A binder for this site on Cas2, the CRISPR-associated endoribonuclease of Streptomyces, had to answer several kinds of chemistry at once. Across helices, strands and loops, the surface mixed small residues and accessible backbone with nonpolar side chains and charges of both signs. Covering such a surface displaces water, which is favorable over carbon but costly for any polar group left without a partner. The binder was a nanobody of 121 residues, numbered here sequentially along its chain rather than by an antibody convention. All verdicts on binding came from computed assessments of predicted structures, not from measurement.

The target sequence was: MPYTYLVAYDIPDDDRRSDISDLLAAHGARVQYSVFEVTLPTKKDVQRLRGTLRRRMDRDEDQIRLYPLPAPVLNELVILGNRRLEERADYWIL

The starting nanobody was: QVQLVESGGGSVQAGGSLRLSCAASGVTSNINWMGWFRQAPGKQREFVAAINVRSGITYYADSVKGRFTITRDNAKNTMYLQMDSLKPEDTAVYYCNAYTRSLGLSASEYWGQGTQVTVSS

In the starting model, the nanobody's second binding loop, CDR2, lay along target residues A25 to G28, while W33 of CDR1 and F47 of the framework met the target's P41. CDR3 reached the target's amino terminus, E37, L74 and N75. Each mutant was made from and compared with the incumbent, the best design up to that point.

For the N52I mutant, the predicted verdict was a severely impaired binder. N52 in CDR2 had only grazed target A26 and H27, yet with isoleucine there the nanobody could not be placed with confidence. Such light contacts did not explain the loss, although a branched hydrocarbon may have fitted poorly where a small amide had sat. The starting design was kept.

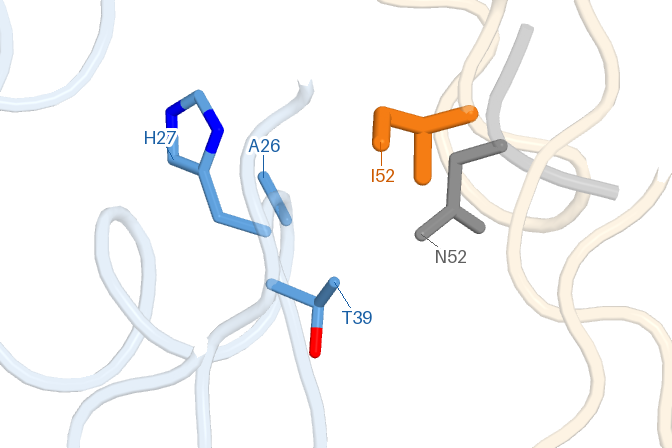
N52I is shown near target A26, H27 and T39, with the old side chain in gray, the new one in orange and target residues in blue. In every panel, a dashed line is a polar contact in that particular model; only those that persist from model to model count as bonds in the text.

R54K had little effect on predicted binding and was not adopted. The CDR2 arginine had donated hydrogen bonds to the backbone of target A25 and G28, whereas lysine kept the charge but found no lasting partner. Those bonds apparently added little, perhaps because water could satisfy the same groups.

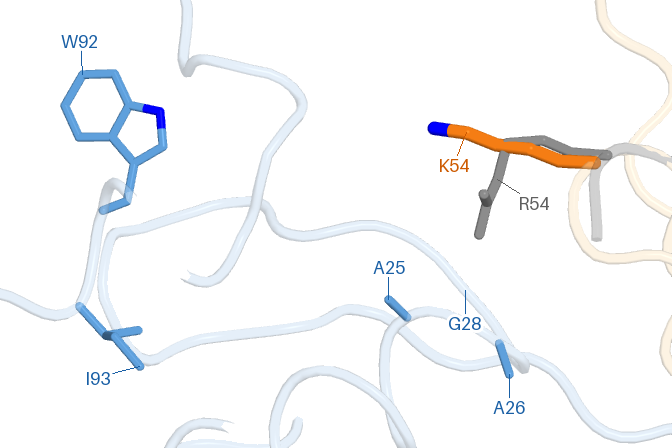
R54K is shown with target A25, A26 and G28.

Bearing the I57V substitution, the nanobody was predicted to bind more strongly, and it became the incumbent. Isoleucine in CDR2 had rested against target A26 and H27; valine, one carbon smaller, kept only A26. The binder's W33 also lost contact with target T39. Lost contacts did not account for a gain, though the smaller side chain may have eased crowding.

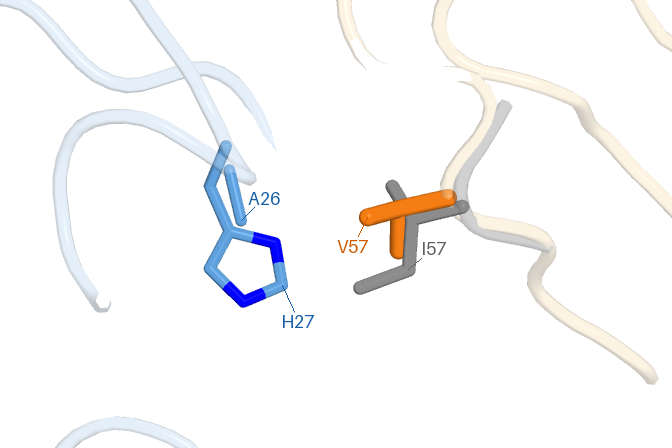
I57V is shown beside target A26 and H27.

The Y59K+L103I mutant was classed by prediction as affinity-reducing and was set aside. Y59 in CDR2 had hydrogen-bonded to target H27 and lain against H27, L40, P41 and D45. Lysine touched only P41 and D45, making no salt bridge with the latter. In CDR3, I103 kept the leucine's contact with target V31 but lost I79, and elsewhere the binder's W33 traded target P2 for packing and a hydrogen bond at T39. The missing phenol ring was a plausible cause, but neither substitution was tested alone.

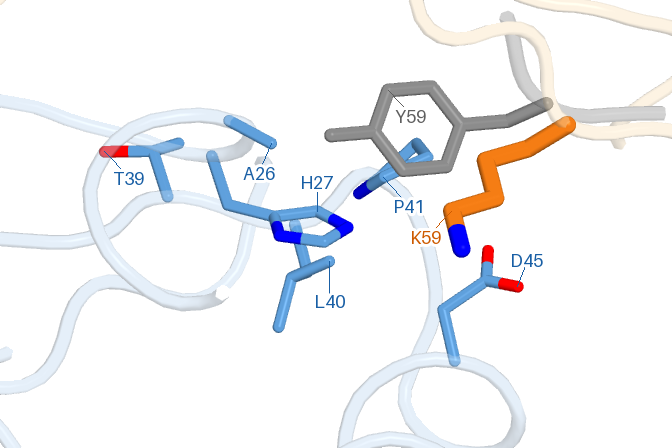
Y59K is shown among target H27, L40, P41 and D45.

Predicted binding after V57I+E109D deteriorated, so the incumbent stood. E109 in CDR3 had hydrogen-bonded to the backbone of target M1 and touched M1 and P2. Aspartate, shorter by a methylene, held neither, and the binder's Y99 also let go of M1. I57 still met target A26. Reach may have mattered at position 109, but undoing the earlier gain at 57 could itself have explained the decline.

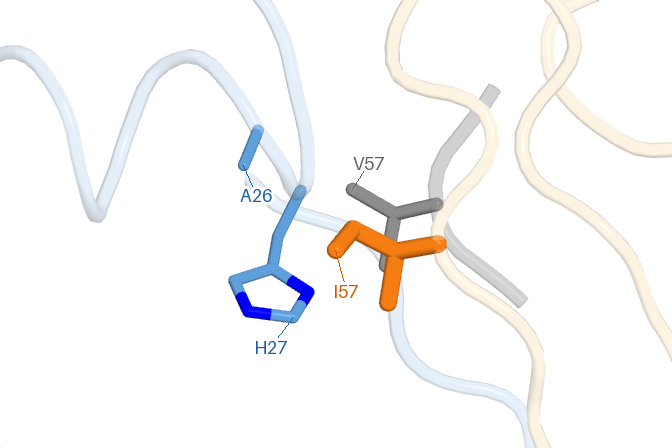
V57I is shown next to target A26 and H27.

Against the target, L105G made for an essentially unchanged binder in the predictions, and it was not retained. The CDR3 leucine had merely brushed target L74, and glycine brushed L74 and L77. A large hydrophobic side chain earns little unless it is buried, and this one seemed dispensable.

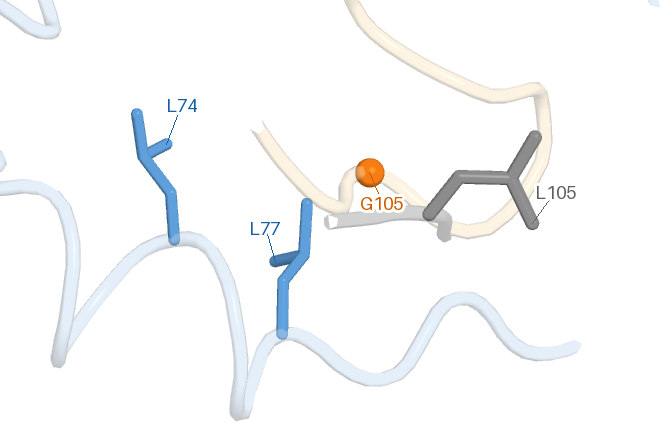
L105G is shown with target L74 and L77.

The computed verdict on R101F+S106T was a greatly impaired binder, which was discarded. R101 in CDR3 had formed a salt bridge with target E37 while leaning on L74. Phenylalanine preserved the nonpolar contact but offered the carboxylate no partner. Binder position 106 only skimmed target N75 with either side chain, so the lost ion pair was the likelier cause, although it was not isolated.

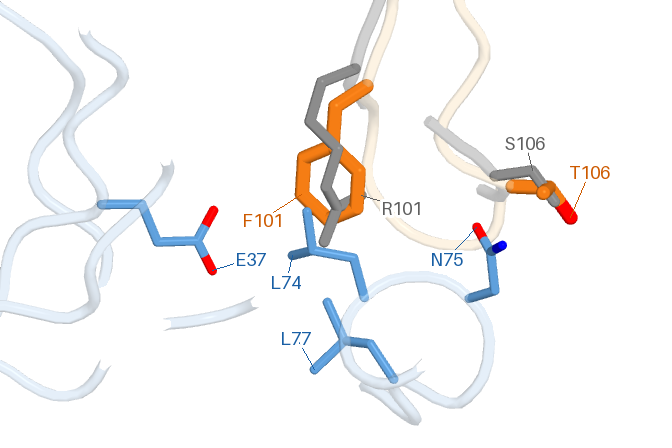
R101F+S106T is shown with target E37, L74, N75 and L77.

Y99N+E109L sharply weakened predicted binding and was rejected. Y99 in CDR3 had spread over target M1, P2 and T39, none of which the small asparagine held. L109 lost the glutamate's hydrogen bond and scarcely reached target M1. The nanobody shifted, its S106 settling against target N75 and its R101 leaving L74. Both substitutions removed contacts with the target's amino terminus, so their shares could not be separated.

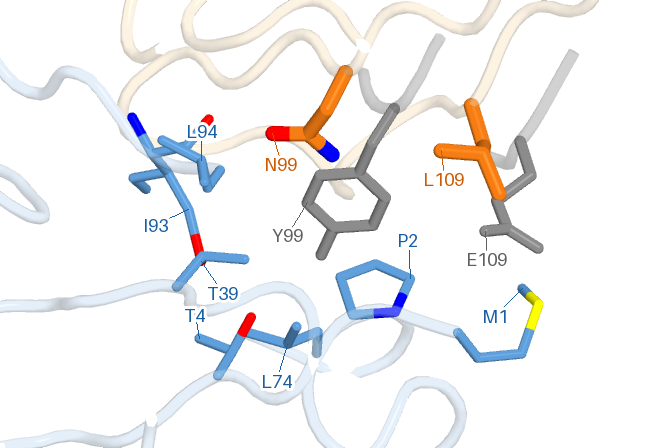
Y99N+E109L is shown near target M1, P2, T4 and T39.

With the N52Y+S106N substitutions, the nanobody was expected to bind far less strongly, and the incumbent remained. Both new side chains made firmer contact than the old, Y52 with target H27 and N106 with target N75, while the binder's Y99 lost target M1. These changes did not readily explain so large a fall. Together with N52I, the result suggested that position 52 tolerated bulkier residues poorly, though S106N may have contributed.

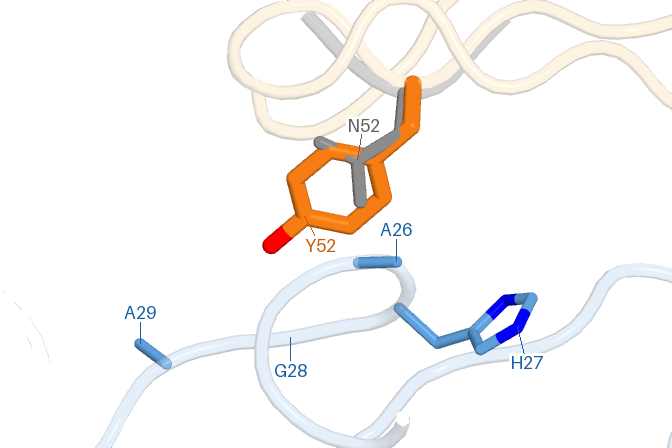
N52Y is shown along target A26, H27, G28 and A29.

The Y99D mutant was classified as strongly affinity-reducing in the predictions and was dropped. Aspartate kept none of the tyrosine's contacts with target M1, P2 and T39. The nanobody moved, breaking the salt bridges from its D62 to target R48 and from its R101 to target E37, along with R101's contact with L74. Such widespread disruption from one substitution implied that the ring helped to seat the whole binder, a task ill suited to a short, heavily hydrated carboxylate.

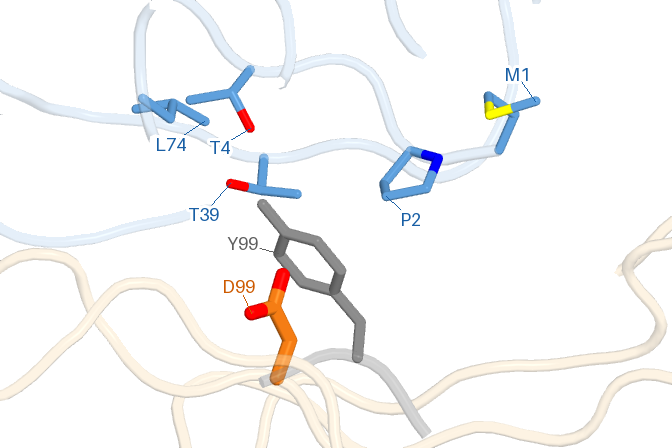
Y99D is shown with target M1, P2, T4 and T39.

Modelled binding after Y59L deteriorated steeply, leaving the incumbent in place. Tyrosine had spanned target H27, L40, P41 and D45; with leucine, no reliable arrangement of the complex emerged. Hydrophobicity alone was apparently insufficient, since leucine lacked both the flat ring and the hydroxyl able to hydrogen-bond to H27.

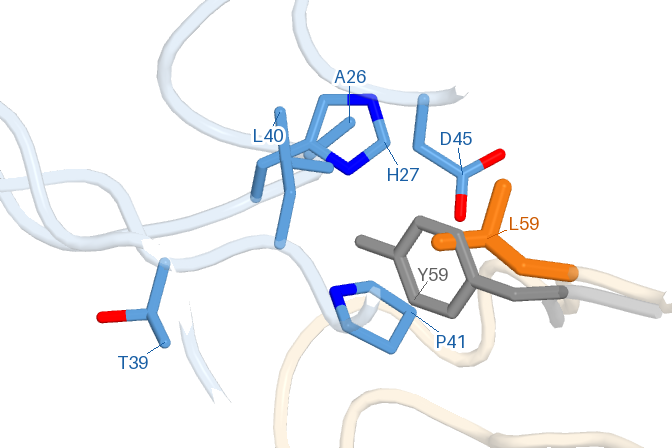
Y59L is shown amid target H27, L40, P41 and D45.

W33I made for a better predicted binder against the target and was carried forward alongside I57V. The CDR1 tryptophan had touched target P2 and P41, whereas isoleucine lay against T39. A compact aliphatic group may have let the surrounding surfaces settle together better than the broad indole did, even though the binder's Y99 lost its contact with target M1.

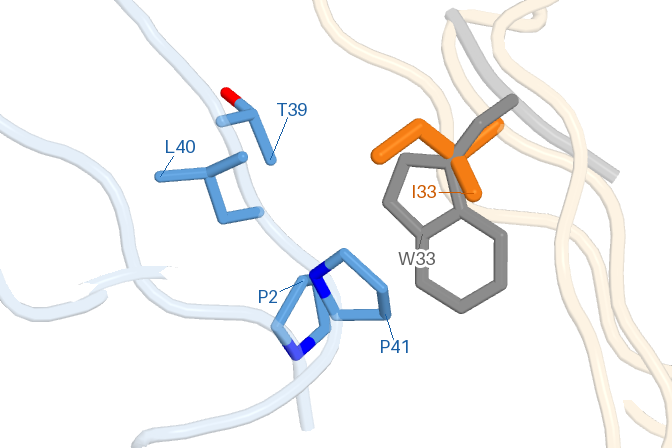
W33I is shown beside target P2, T39, L40 and P41.

For V57I on this new incumbent, the predicted verdict was a roughly equivalent binder, and valine stayed. Either side chain rested on target A26. Valine's advantage in the presence of W33 was no longer evident with I33, which suggested that the value of one carbon depended on the rest of the interface.

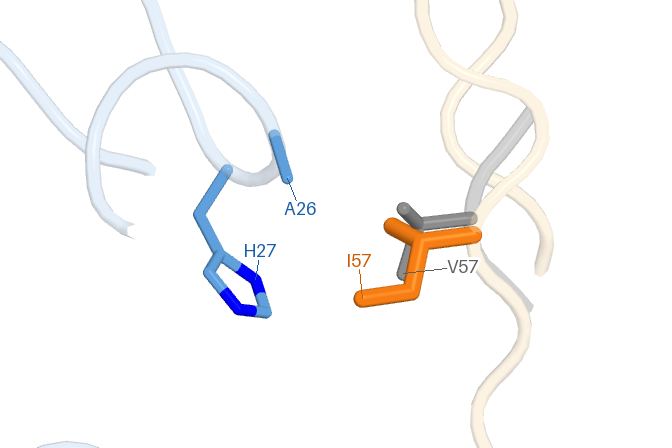
V57I is shown against target A26 and H27.

N52I, made this time alongside I33 and V57, greatly weakened computed binding and was rejected. Asparagine had lightly touched target A26, H27 and G28, and isoleucine lightly touched A26, H27 and T39. The binder's I33 moved from target T39 to P41, and its Y99 regained M1. The contacts again offered no clear explanation, but the same result in two backgrounds pointed to a need for asparagine's shape or polarity, possibly to support the loop.

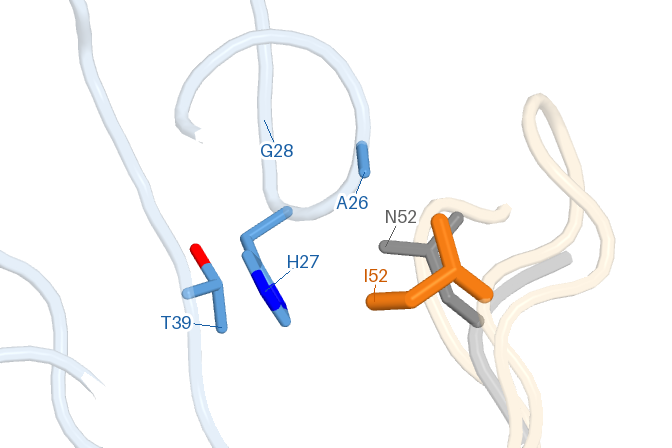
N52I is shown with target A26, H27, G28 and T39.

Carrying I33F+V57I, the nanobody was predicted to bind less strongly, and the incumbent held. F33 reached target P41 as well as T39, and I57 stayed on A26, but the binder's R54 lost its hydrogen bond to the backbone of target A25. Because V57I alone had been about neutral in this background, phenylalanine was the probable cause. Both aromatic residues tried at position 33 had thus fared worse than isoleucine, consistent with limited room.

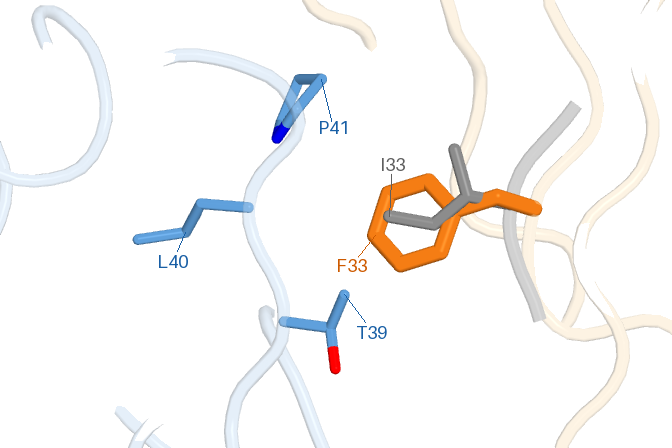
I33F is shown near target T39, L40 and P41.

Prediction placed the R54H+R101M mutant in the affinity-reducing class, and it was not kept. H54 lost the hydrogen bonds to the backbone of target A25 and G28. M101 lay against target T4 and L74 but could not pair with E37, and the binder's I33 slid from target T39 to P41. Since R54K had shed the same hydrogen bonds at little cost, suspicion fell on the salt bridge, although histidine could have had an effect of its own.

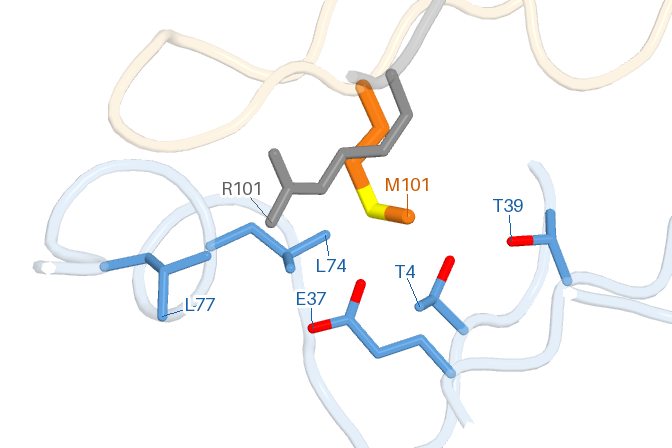
R101M is shown with target T4, E37 and L74.

After S55E+L105G, predicted binding improved, and both substitutions entered the incumbent. E55 in CDR2 still lay against target A26 but gave up the serine's hydrogen bond to that backbone, and the binder's N52 now made one there instead. G105 skimmed target L74, N75 and L77, where leucine had held no lasting contact. Elsewhere, the binder's I33 exchanged target T39 for P41, Y99 recovered M1, and L103 left I79. The earlier neutrality of L105G hinted that S55E or the pairing was responsible, perhaps by resettling CDR2, but the background had since changed.

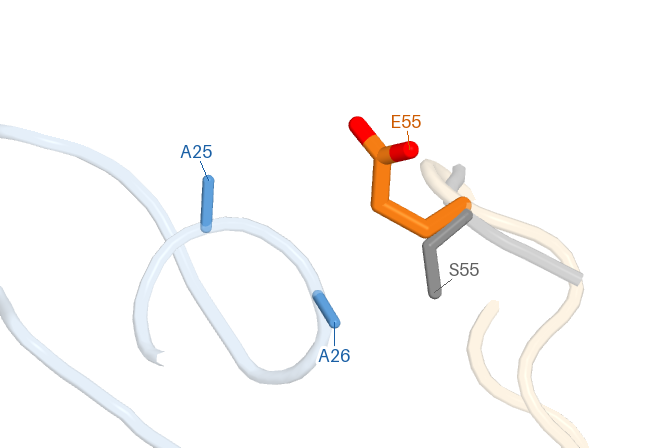
S55E is shown beside target A25 and A26.

Against the target, N32V+R54F made for a better binder by prediction, and this mutant became the incumbent. In CDR1, valine sat against target T39, which asparagine had only grazed. R54 had hydrogen-bonded to the backbone of target G28 and touched A29; phenylalanine lost the bond but covered H27, G28 and A29. Glycine and alanine leave a low surface on which a ring can lie, and valine can meet threonine's methyl group, so either substitution or both could have supplied the gain.

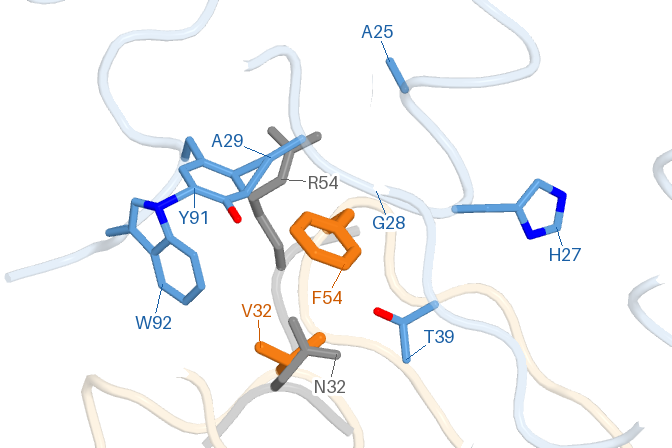
N32V+R54F is shown with target H27, G28, A29 and T39.

The predicted verdict on Y59P+L103V was a severely impaired binder, and the incumbent was retained. Y59 had held its hydrogen bond to target H27 and its broad contact around P41, while L103 had scarcely met target I79. The mutant yielded no trustworthy model of the complex. Proline removed the aromatic ring and would also have constrained the backbone, making it the likelier cause in view of Y59L, though L103V was not tested separately.

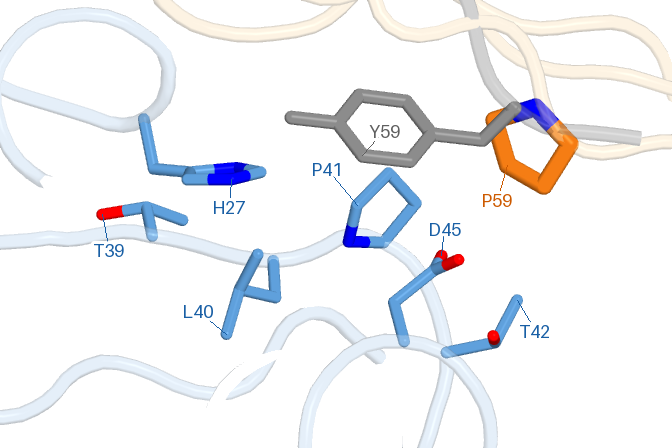
Y59P is shown among target H27, L40, P41 and D45.

The best design overall carried N32V+W33I+R54F+S55E+I57V+L105G. It was predicted to bind far better than the starting nanobody, and its interface was modelled with confidence.

Its sequence was: QVQLVESGGGSVQAGGSLRLSCAASGVTSNIVIMGWFRQAPGKQREFVAAINVFEGVTYYADSVKGRFTITRDNAKNTMYLQMDSLKPEDTAVYYCNAYTRSLGGSASEYWGQGTQVTVSS

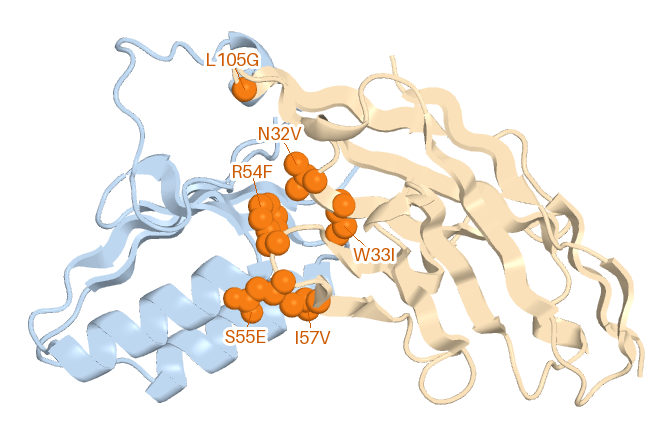
The whole final complex is shown with the target in pale blue, the binder in pale orange and the side chains that differ from the start as orange spheres.

Taken together, the predictions favored a binder that kept Y59, Y99, N52 and probably R101. Position 59 called for a ring that could cover target L40 and P41 while hydrogen-bonding to H27. Position 99 called for a ring over target M1, P2 and T39, and in the best design it also hydrogen-bonded to T4. Position 52 suited a small amide beside the backbone of target A26. Position 101 appeared to need a long cation for target E37, although it was changed only in double mutants. The binder's E109 on target M1 was likewise never varied alone, and its F47 on target P41 and T42 and its D62 paired with target K44 and R48 went untested.

Around these anchors, the predictions favored compact aliphatic side chains: isoleucine at 33 and, depending on background, valine at 57. Valine at 32 with phenylalanine at 54, and glutamate at 55 with glycine at 105, were favored as pairs. They argued against aromatic bulk at 33, larger hydrophobic residues at 52, uncharged residues at 101, and trading either anchoring tyrosine for a side chain without an aromatic ring.